The target is a UPF0033 domain-containing protein: MSSQYDTTETLDVKGQSCPMPIVKTKQAIDDLEAGDILEVVATDSGSISDIQGWADGTNGVELLDQVEDSDLYTHYVEKTE

The starting design is a 77-residue minibinder: SNIEKVAIAILELILDIILNADYLDKKDKKLIEDIIDVSKPLIENKAKKGKDSDEAILKIFMKALPVILEILKEKLQ

A model of the two together, with the target as the first chain:
Amino acid sequence: MSSQYDTTETLDVKGQSCPMPIVKTKQAIDDLEAGDILEVVATDSGSISDIQGWADGTNGVELLDQVEDSDLYTHYVEKTE
Amino acid sequence: SNIEKVAIAILELILDIILNADYLDKKDKKLIEDIIDVSKPLIENKAKKGKDSDEAILKIFMKALPVILEILKEKLQ
Repeated sequence: MSSQYDTTETLDVKGQSCPMPIVKTKQAIDDLEAGDILEVVATDSGSISDIQGWADGTNGVELLDQVEDSDLYTHYVEKTE
Repeated sequence: SNIEKVAIAILELILDIILNADYLDKKDKKLIEDIIDVSKPLIENKAKKGKDSDEAILKIFMKALPVILEILKEKLQ
């Protein structure tokens, strides 16, 4: 499986711990337009389940993919509204 | 669950308090608001999962609350 997302913006939250990666993701998405895709790069393993839960419970966003490579967790979040 | 209801109520109480707090600037209020706004759907999502949800809910709440309290502590000194 490969990522083919045309991301509008990359958010660097490496070195930040929960809840800050999700907070900054929400803030970045708020500033984007519908259809935009945000790439979120984190080092907190808790970000996997936290971003899943946040996106699942939030209207207007969709979690497209999550990629783990060593201690890097990359999340692809689409603003749908 | 009772844990979900209590956690949400506490977060909403904190939001009410900080929105009227003159000692917090707009940036700090927005940050606390965003922390609460991301935490509530996380908690609600875990509550839907059934039985072992109470521990997961408490874990989310215990991650969010210290960050809020640290912001408040820095501004009260």

The site is mostly helical. One stretch of the target offers the nonpolar C18, P19, M20, I22 and V23 beside the polar K26, Q27 and D30. Another offers W54, the small G53 and G57, and the acidic D50 and D56. The binder lays its second helix across both, while its third reaches the target's C18 and P19.

Every structure and effect on binding here is a model's prediction, not a measurement. Each round mutates the template, meaning the best design so far, and is compared with it. Mutations always refer to the binder.

What does D34Y + L42Y + K63N do to the starting design?

Prediction: It ranks far worse, and the model cannot place it reliably. Binder D34 had a salt bridge to target K26 and a hydrogen bond to Q27, while binder L42 lay against target W54 and binder K63 against target C18. Lost charge pairing or crowding by tyrosine could be responsible.

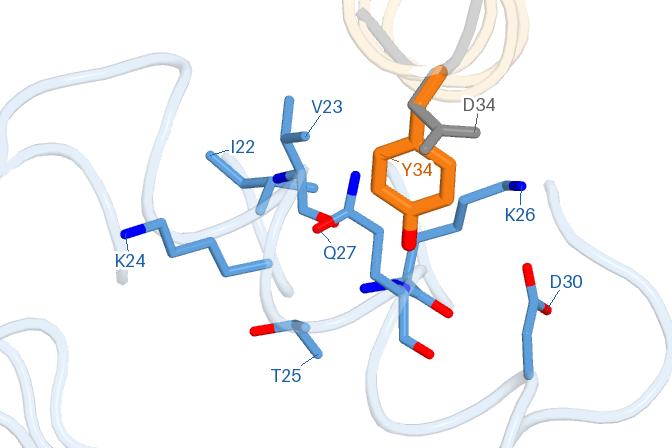
D34Y overlaid on the template's pose near target K26, Q27 and D30, with the old side chain gray, the new orange and target residues blue. Dashes in these pictures mark polar contacts in a single prediction; only those that persist from model to model count as bonds in the text.

How does A9S + L42Q fare?

Prediction: It ranks better and becomes the template. Binder Q42 keeps leucine's contacts with target D50 and W54, trades G53 for I22, and hydrogen-bonds to D50. Binder P41 also gains contact with target W54. Position 9 has no lasting contact, so glutamine is the likelier contributor, though it is not tested alone.

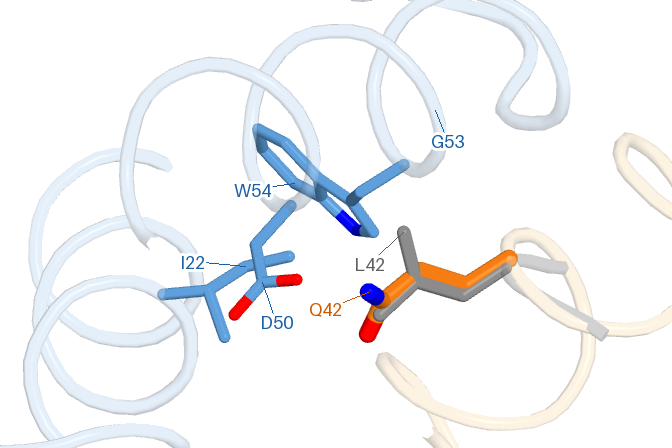
L42Q among target I22, D50, G53 and W54.

What follows from L31D + K51P?

Prediction: The effect is strongly negative. Binder L31 only grazed the target, and aspartate gains a hydrogen bond to target Q27, but binder Q42 stops packing against target D50. Position 51 lies in a loop outside the interface, where proline might strain the binder's backbone.

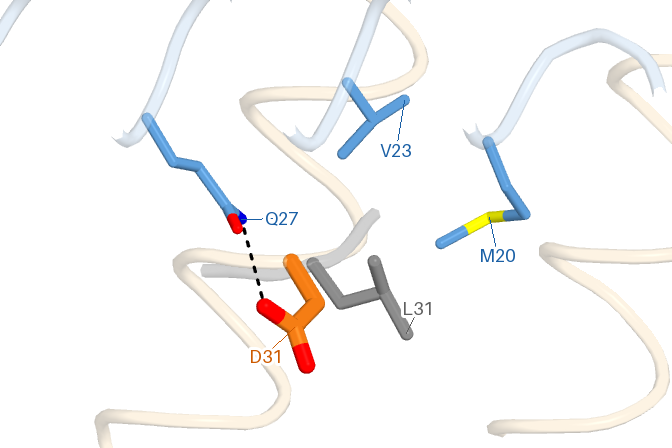
L31D beside target M20, V23 and Q27.

Where does P41K + K46R + M62E land?

Prediction: It is much less likely to bind, by the model. Proline rested on target W54 and G57, which lysine merely brushes, and binder Q42 loses its packing with target D50. Binder R46 scarcely reaches target S49, and position 62 stays out of contact. Looser packing may explain the drop.

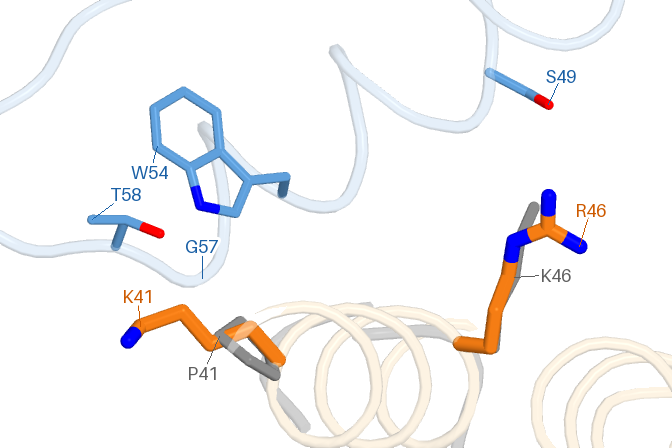
P41K + K46R with target S49, W54, G57 and T58.

What about L31A + Q42L + V67F?

Prediction: It ranks worse. The binder shifts: L42 meets target P19, I22 and D50, without glutamine's hydrogen bond or W54 contact. Position 67 moves from target P19 to M20, and position 31 remains marginal. Despite a new salt bridge from binder K30 to target D30, binder V38 and P41 also leave target W54, plausibly the greater cost.

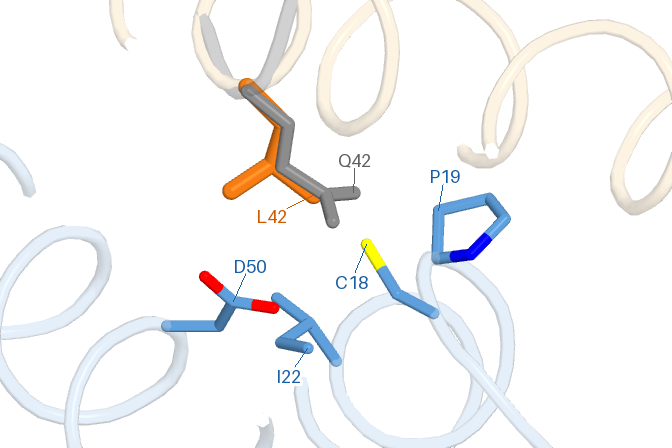
Q42L near target C18, P19, I22 and D50, with the old binder overlaid on the new pose.

And Y23F + P41T + Q42L?

Prediction: This set is predicted to stabilize the complex, and it becomes the template. Binder T41 keeps proline's contacts with target W54 and G57, and leucine sits on target D50, G53 and W54. Binder I35 gains target M20, and binder N45 regains its hydrogen bond to target D56, although binder V67 leaves target P19. Binder F23 has no lasting contact. Q42L has now accompanied both a loss and a gain, so its value may depend on its neighbors.

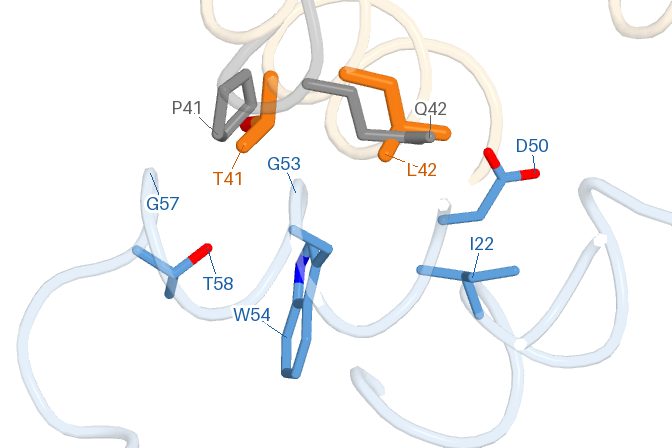
Q42L + P41T against target D50, G53, W54 and G57.

How does T41Q + K63W + V67F compare?

Prediction: It is predicted to be strongly deleterious. Binder Q41 hydrogen-bonds to target T58 and the W54 backbone, tryptophan settles on target C18, and phenylalanine keeps valine's contact with target M20. However, binder V38 loses target W54, and binder N45 switches its hydrogen bond from target D56 to the G53 backbone. The larger side chains seem to buy new contacts at the expense of existing ones.

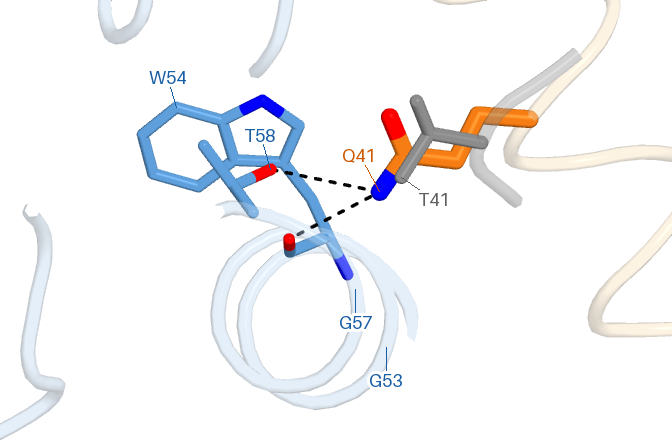
T41Q with target G53, W54, G57 and T58.

What happens with N45E + K46F + K49R?

Prediction: It is predicted to be about neutral, so the template stays. Binder E45 lies against target G53, D56 and G57 but gives up the hydrogen bond to D56. Binder F46 only skims the surface, and R49 loses lysine's faint contact. Added packing may offset the lost bond.

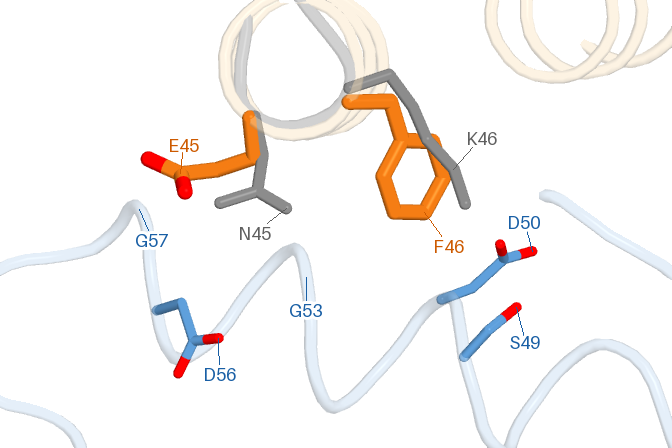
N45E + K46F near target S49, D50, G53, D56 and G57.

What does V38A + T41E + L42Q bring?

Prediction: It ranks far worse, with no dependable placement. Binder V38 nestled among target I22, V23, K26 and W54, a space alanine probably underfills. Glutamate also brings a charge to where threonine met target W54. Q42 served in an earlier template, making the other two mutations stronger suspects.

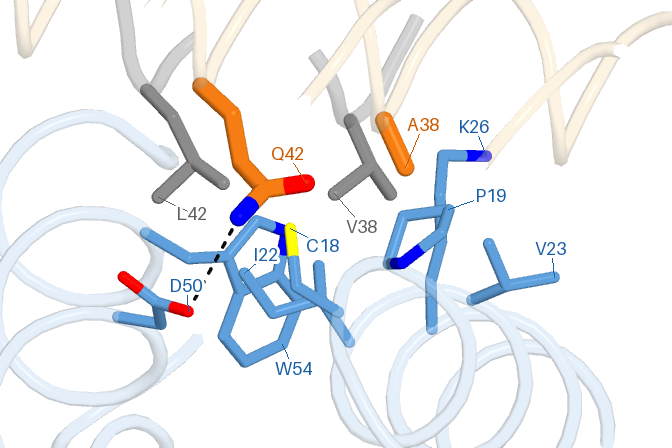
V38A + L42Q with target I22, V23, K26, D50 and W54.

Which way does K30R + D37R + K63Y go?

Prediction: The predicted effect is negative. Binder K30 sat near the like-charged target K26, whereas arginine pairs with target D30. Tyrosine firms up the contact with target C18, and position 37 stays unengaged. These apparent gains may be outweighed by binder N45 losing its hydrogen bond to target D56.

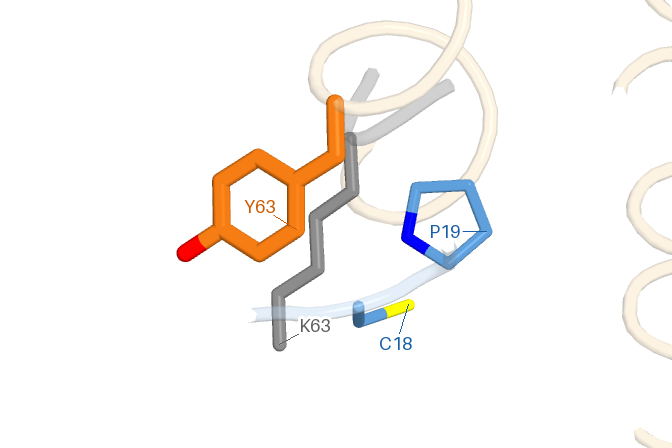
K63Y beside target C18 and P19.

What should we expect of D34V + K46S + A64L?

Prediction: It is predicted to destabilize the complex greatly. Valine touches target V23, K26 and Q27 but cannot make aspartate's salt bridge or hydrogen bond. Binder D37 now pairs with target K26, and binder L64 leans on target P19, while serine drops a faint contact. Binder I35 and V38 lose target M20 and V23, respectively. The substitute salt bridge apparently cannot cover these losses.

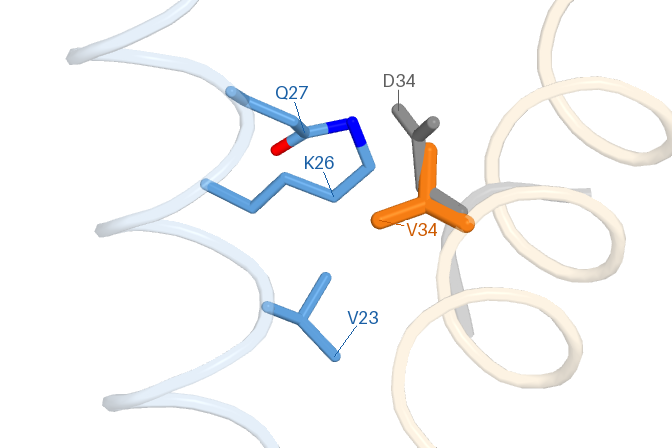
D34V facing target V23, K26 and Q27.

How about three lysines, T41K + L42K + N45K?

Prediction: Binding is far less likely, by the model, and the pose is uncertain. The old residues covered target G53, W54 and G57 and hydrogen-bonded to D56. Although target acids lie nearby, exposed glycines and a tryptophan probably suit compact, uncharged partners better than clustered positive charges.

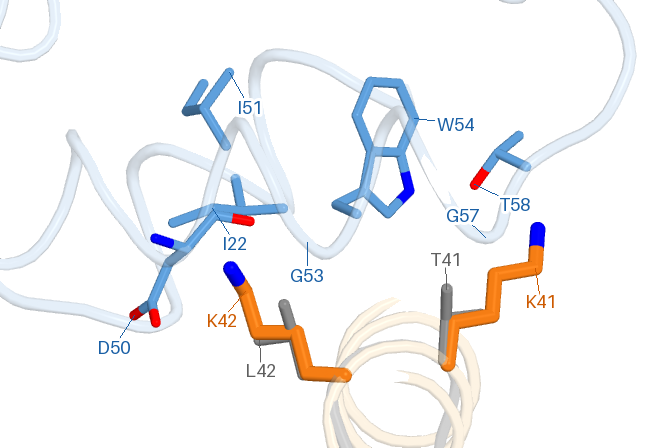
L42K + T41K overlaid on the template's pose near target D50, G53, W54 and G57.

What comes of I35M + K49A + A64T?

Prediction: It ranks worse. Methionine touches target M20 and V23 just as isoleucine did, binder A49 loses a glancing contact with target D56, and position 64 still only grazes target P19. The contacts do not clearly explain the decline.

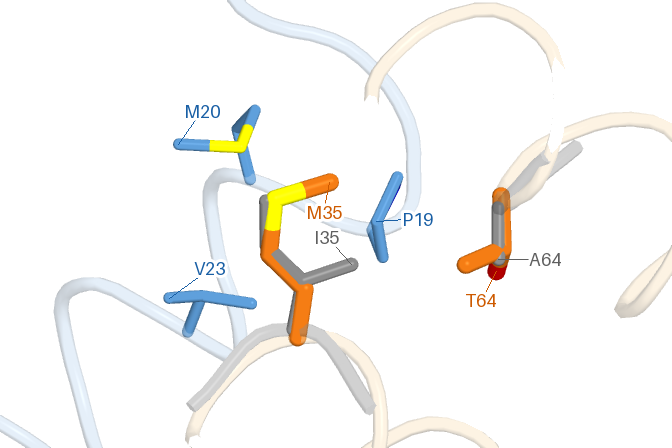
I35M + A64T with target P19, M20 and V23.

Where does K63N + K75A leave us?

Prediction: The pair is predicted to be deleterious. Position 63 still just brushes target C18 and P19, and position 75 has no regular partner. Binder N45 loses its hydrogen bond to target D56, so the effect may be indirect.

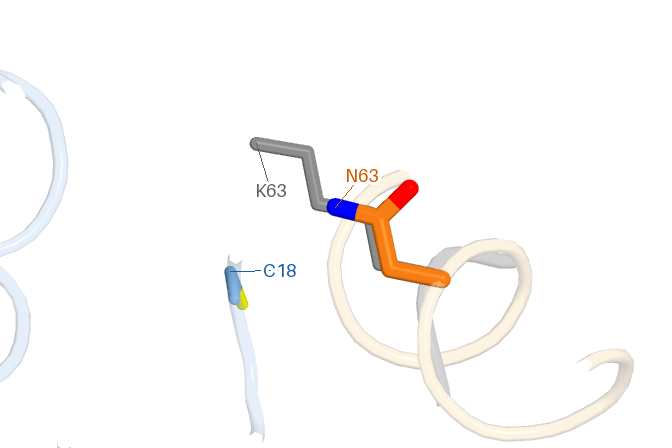
K63N beside target C18.

What is the effect of D34T + I35Y + V38S?

Prediction: The predicted effect is strongly negative, and no reliable pose emerges. Threonine removes the charge that paired with target K26, tyrosine adds bulk where isoleucine met target M20 and V23, and serine replaces valine's nonpolar surface with a hydroxyl. Any of these could contribute.

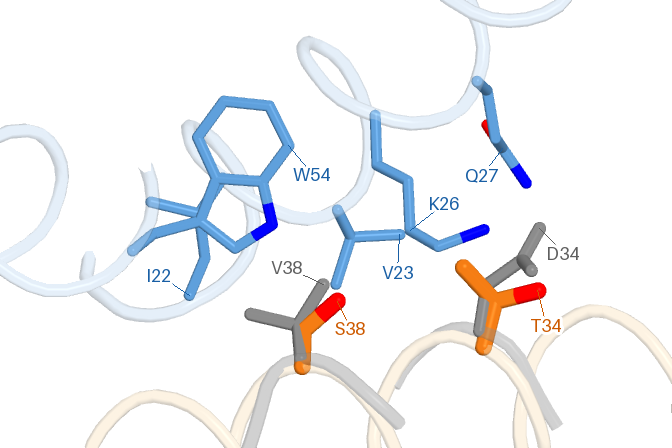
V38S + D34T near target I22, V23, K26, Q27 and W54.

How does D34W + D37K + N45Q rank?

Prediction: Far worse, and the model cannot settle on a placement. The binder loses both acids seen to pair with target K26, one becoming a potentially repulsive lysine. Glutamine may also be too long to reproduce asparagine's hydrogen bond to target D56.

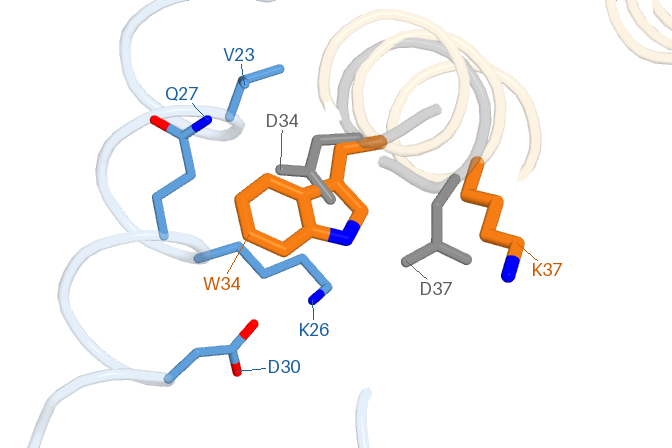
D34W + D37K with target V23, K26, Q27 and D30.

What does the model make of D37E + V38K + N45Q?

Prediction: The set is predicted to be highly destabilizing, and its pose is unresolved. Binder D37 had no lasting contact, and N45Q keeps an amide. Suspicion falls mainly on V38K, which would push a positive charge among target I22, V23 and W54, next to K26.

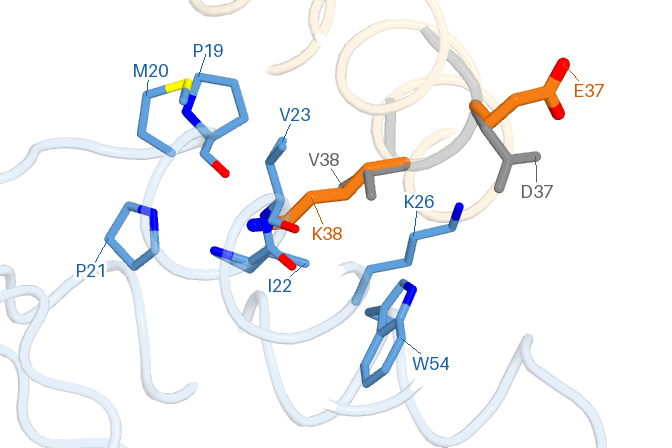
V38K + D37E overlaid on the template's pose near target I22, V23, K26 and W54.

What about D34W + I35V + T41Q?

Prediction: It ranks far worse. Tryptophan lies against target K26 and Q27 without aspartate's polar bonds, valine keeps target V23 but loses M20, and glutamine hardly reaches target W54. Binder V38 also loses target K26 and W54, suggesting a loosening along the helix.

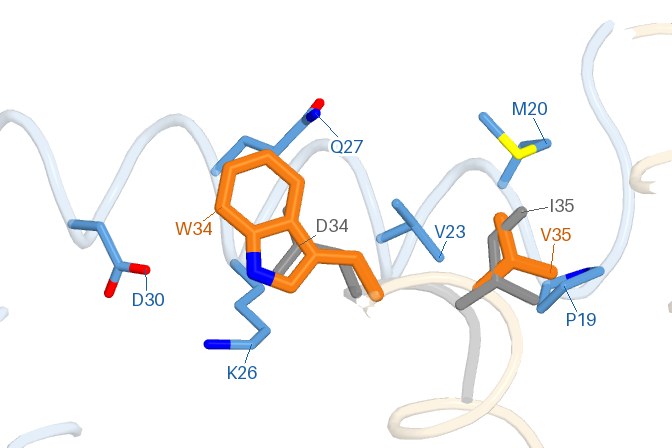
D34W + I35V with target M20, V23, K26 and Q27.

The best design overall comes from round 6. It carries A9S + Y23F + P41T, has leucine back at 42, and ranks far better than the start, with a confidently predicted interface.

Its sequence is: SNIEKVAISILELILDIILNADFLDKKDKKLIEDIIDVSKTLIENKAKKGKDSDEAILKIFMKALPVILEILKEKLQ

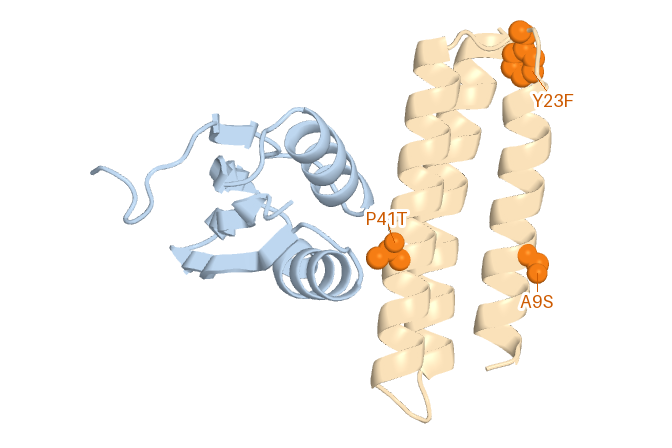
The final complex, with the target pale blue, the binder pale orange and the side chains that differ from the start as orange spheres.

So what does this target want? The predictions favor a helix with a compact nonpolar center: binder V38 among target I22, V23, K26 and W54, and binder I35 on target M20 and V23. On one side they favor aspartate at 34, bonding to target K26 and Q27. Every variant that replaces binder D34 or V38 ranks far worse, though always alongside other mutations.

On the other side, they favor uncharged residues against target W54: threonine or proline at 41, and leucine or glutamine at 42, with threonine and leucine in the best design. Asparagine at 45 adds a hydrogen bond to target D56, although one variant with glutamate there holds level. The predictions argue against charges at 38, 41 and 42, against shrinking 38, and against adding bulk to the third helix at the expense of contacts the second already makes.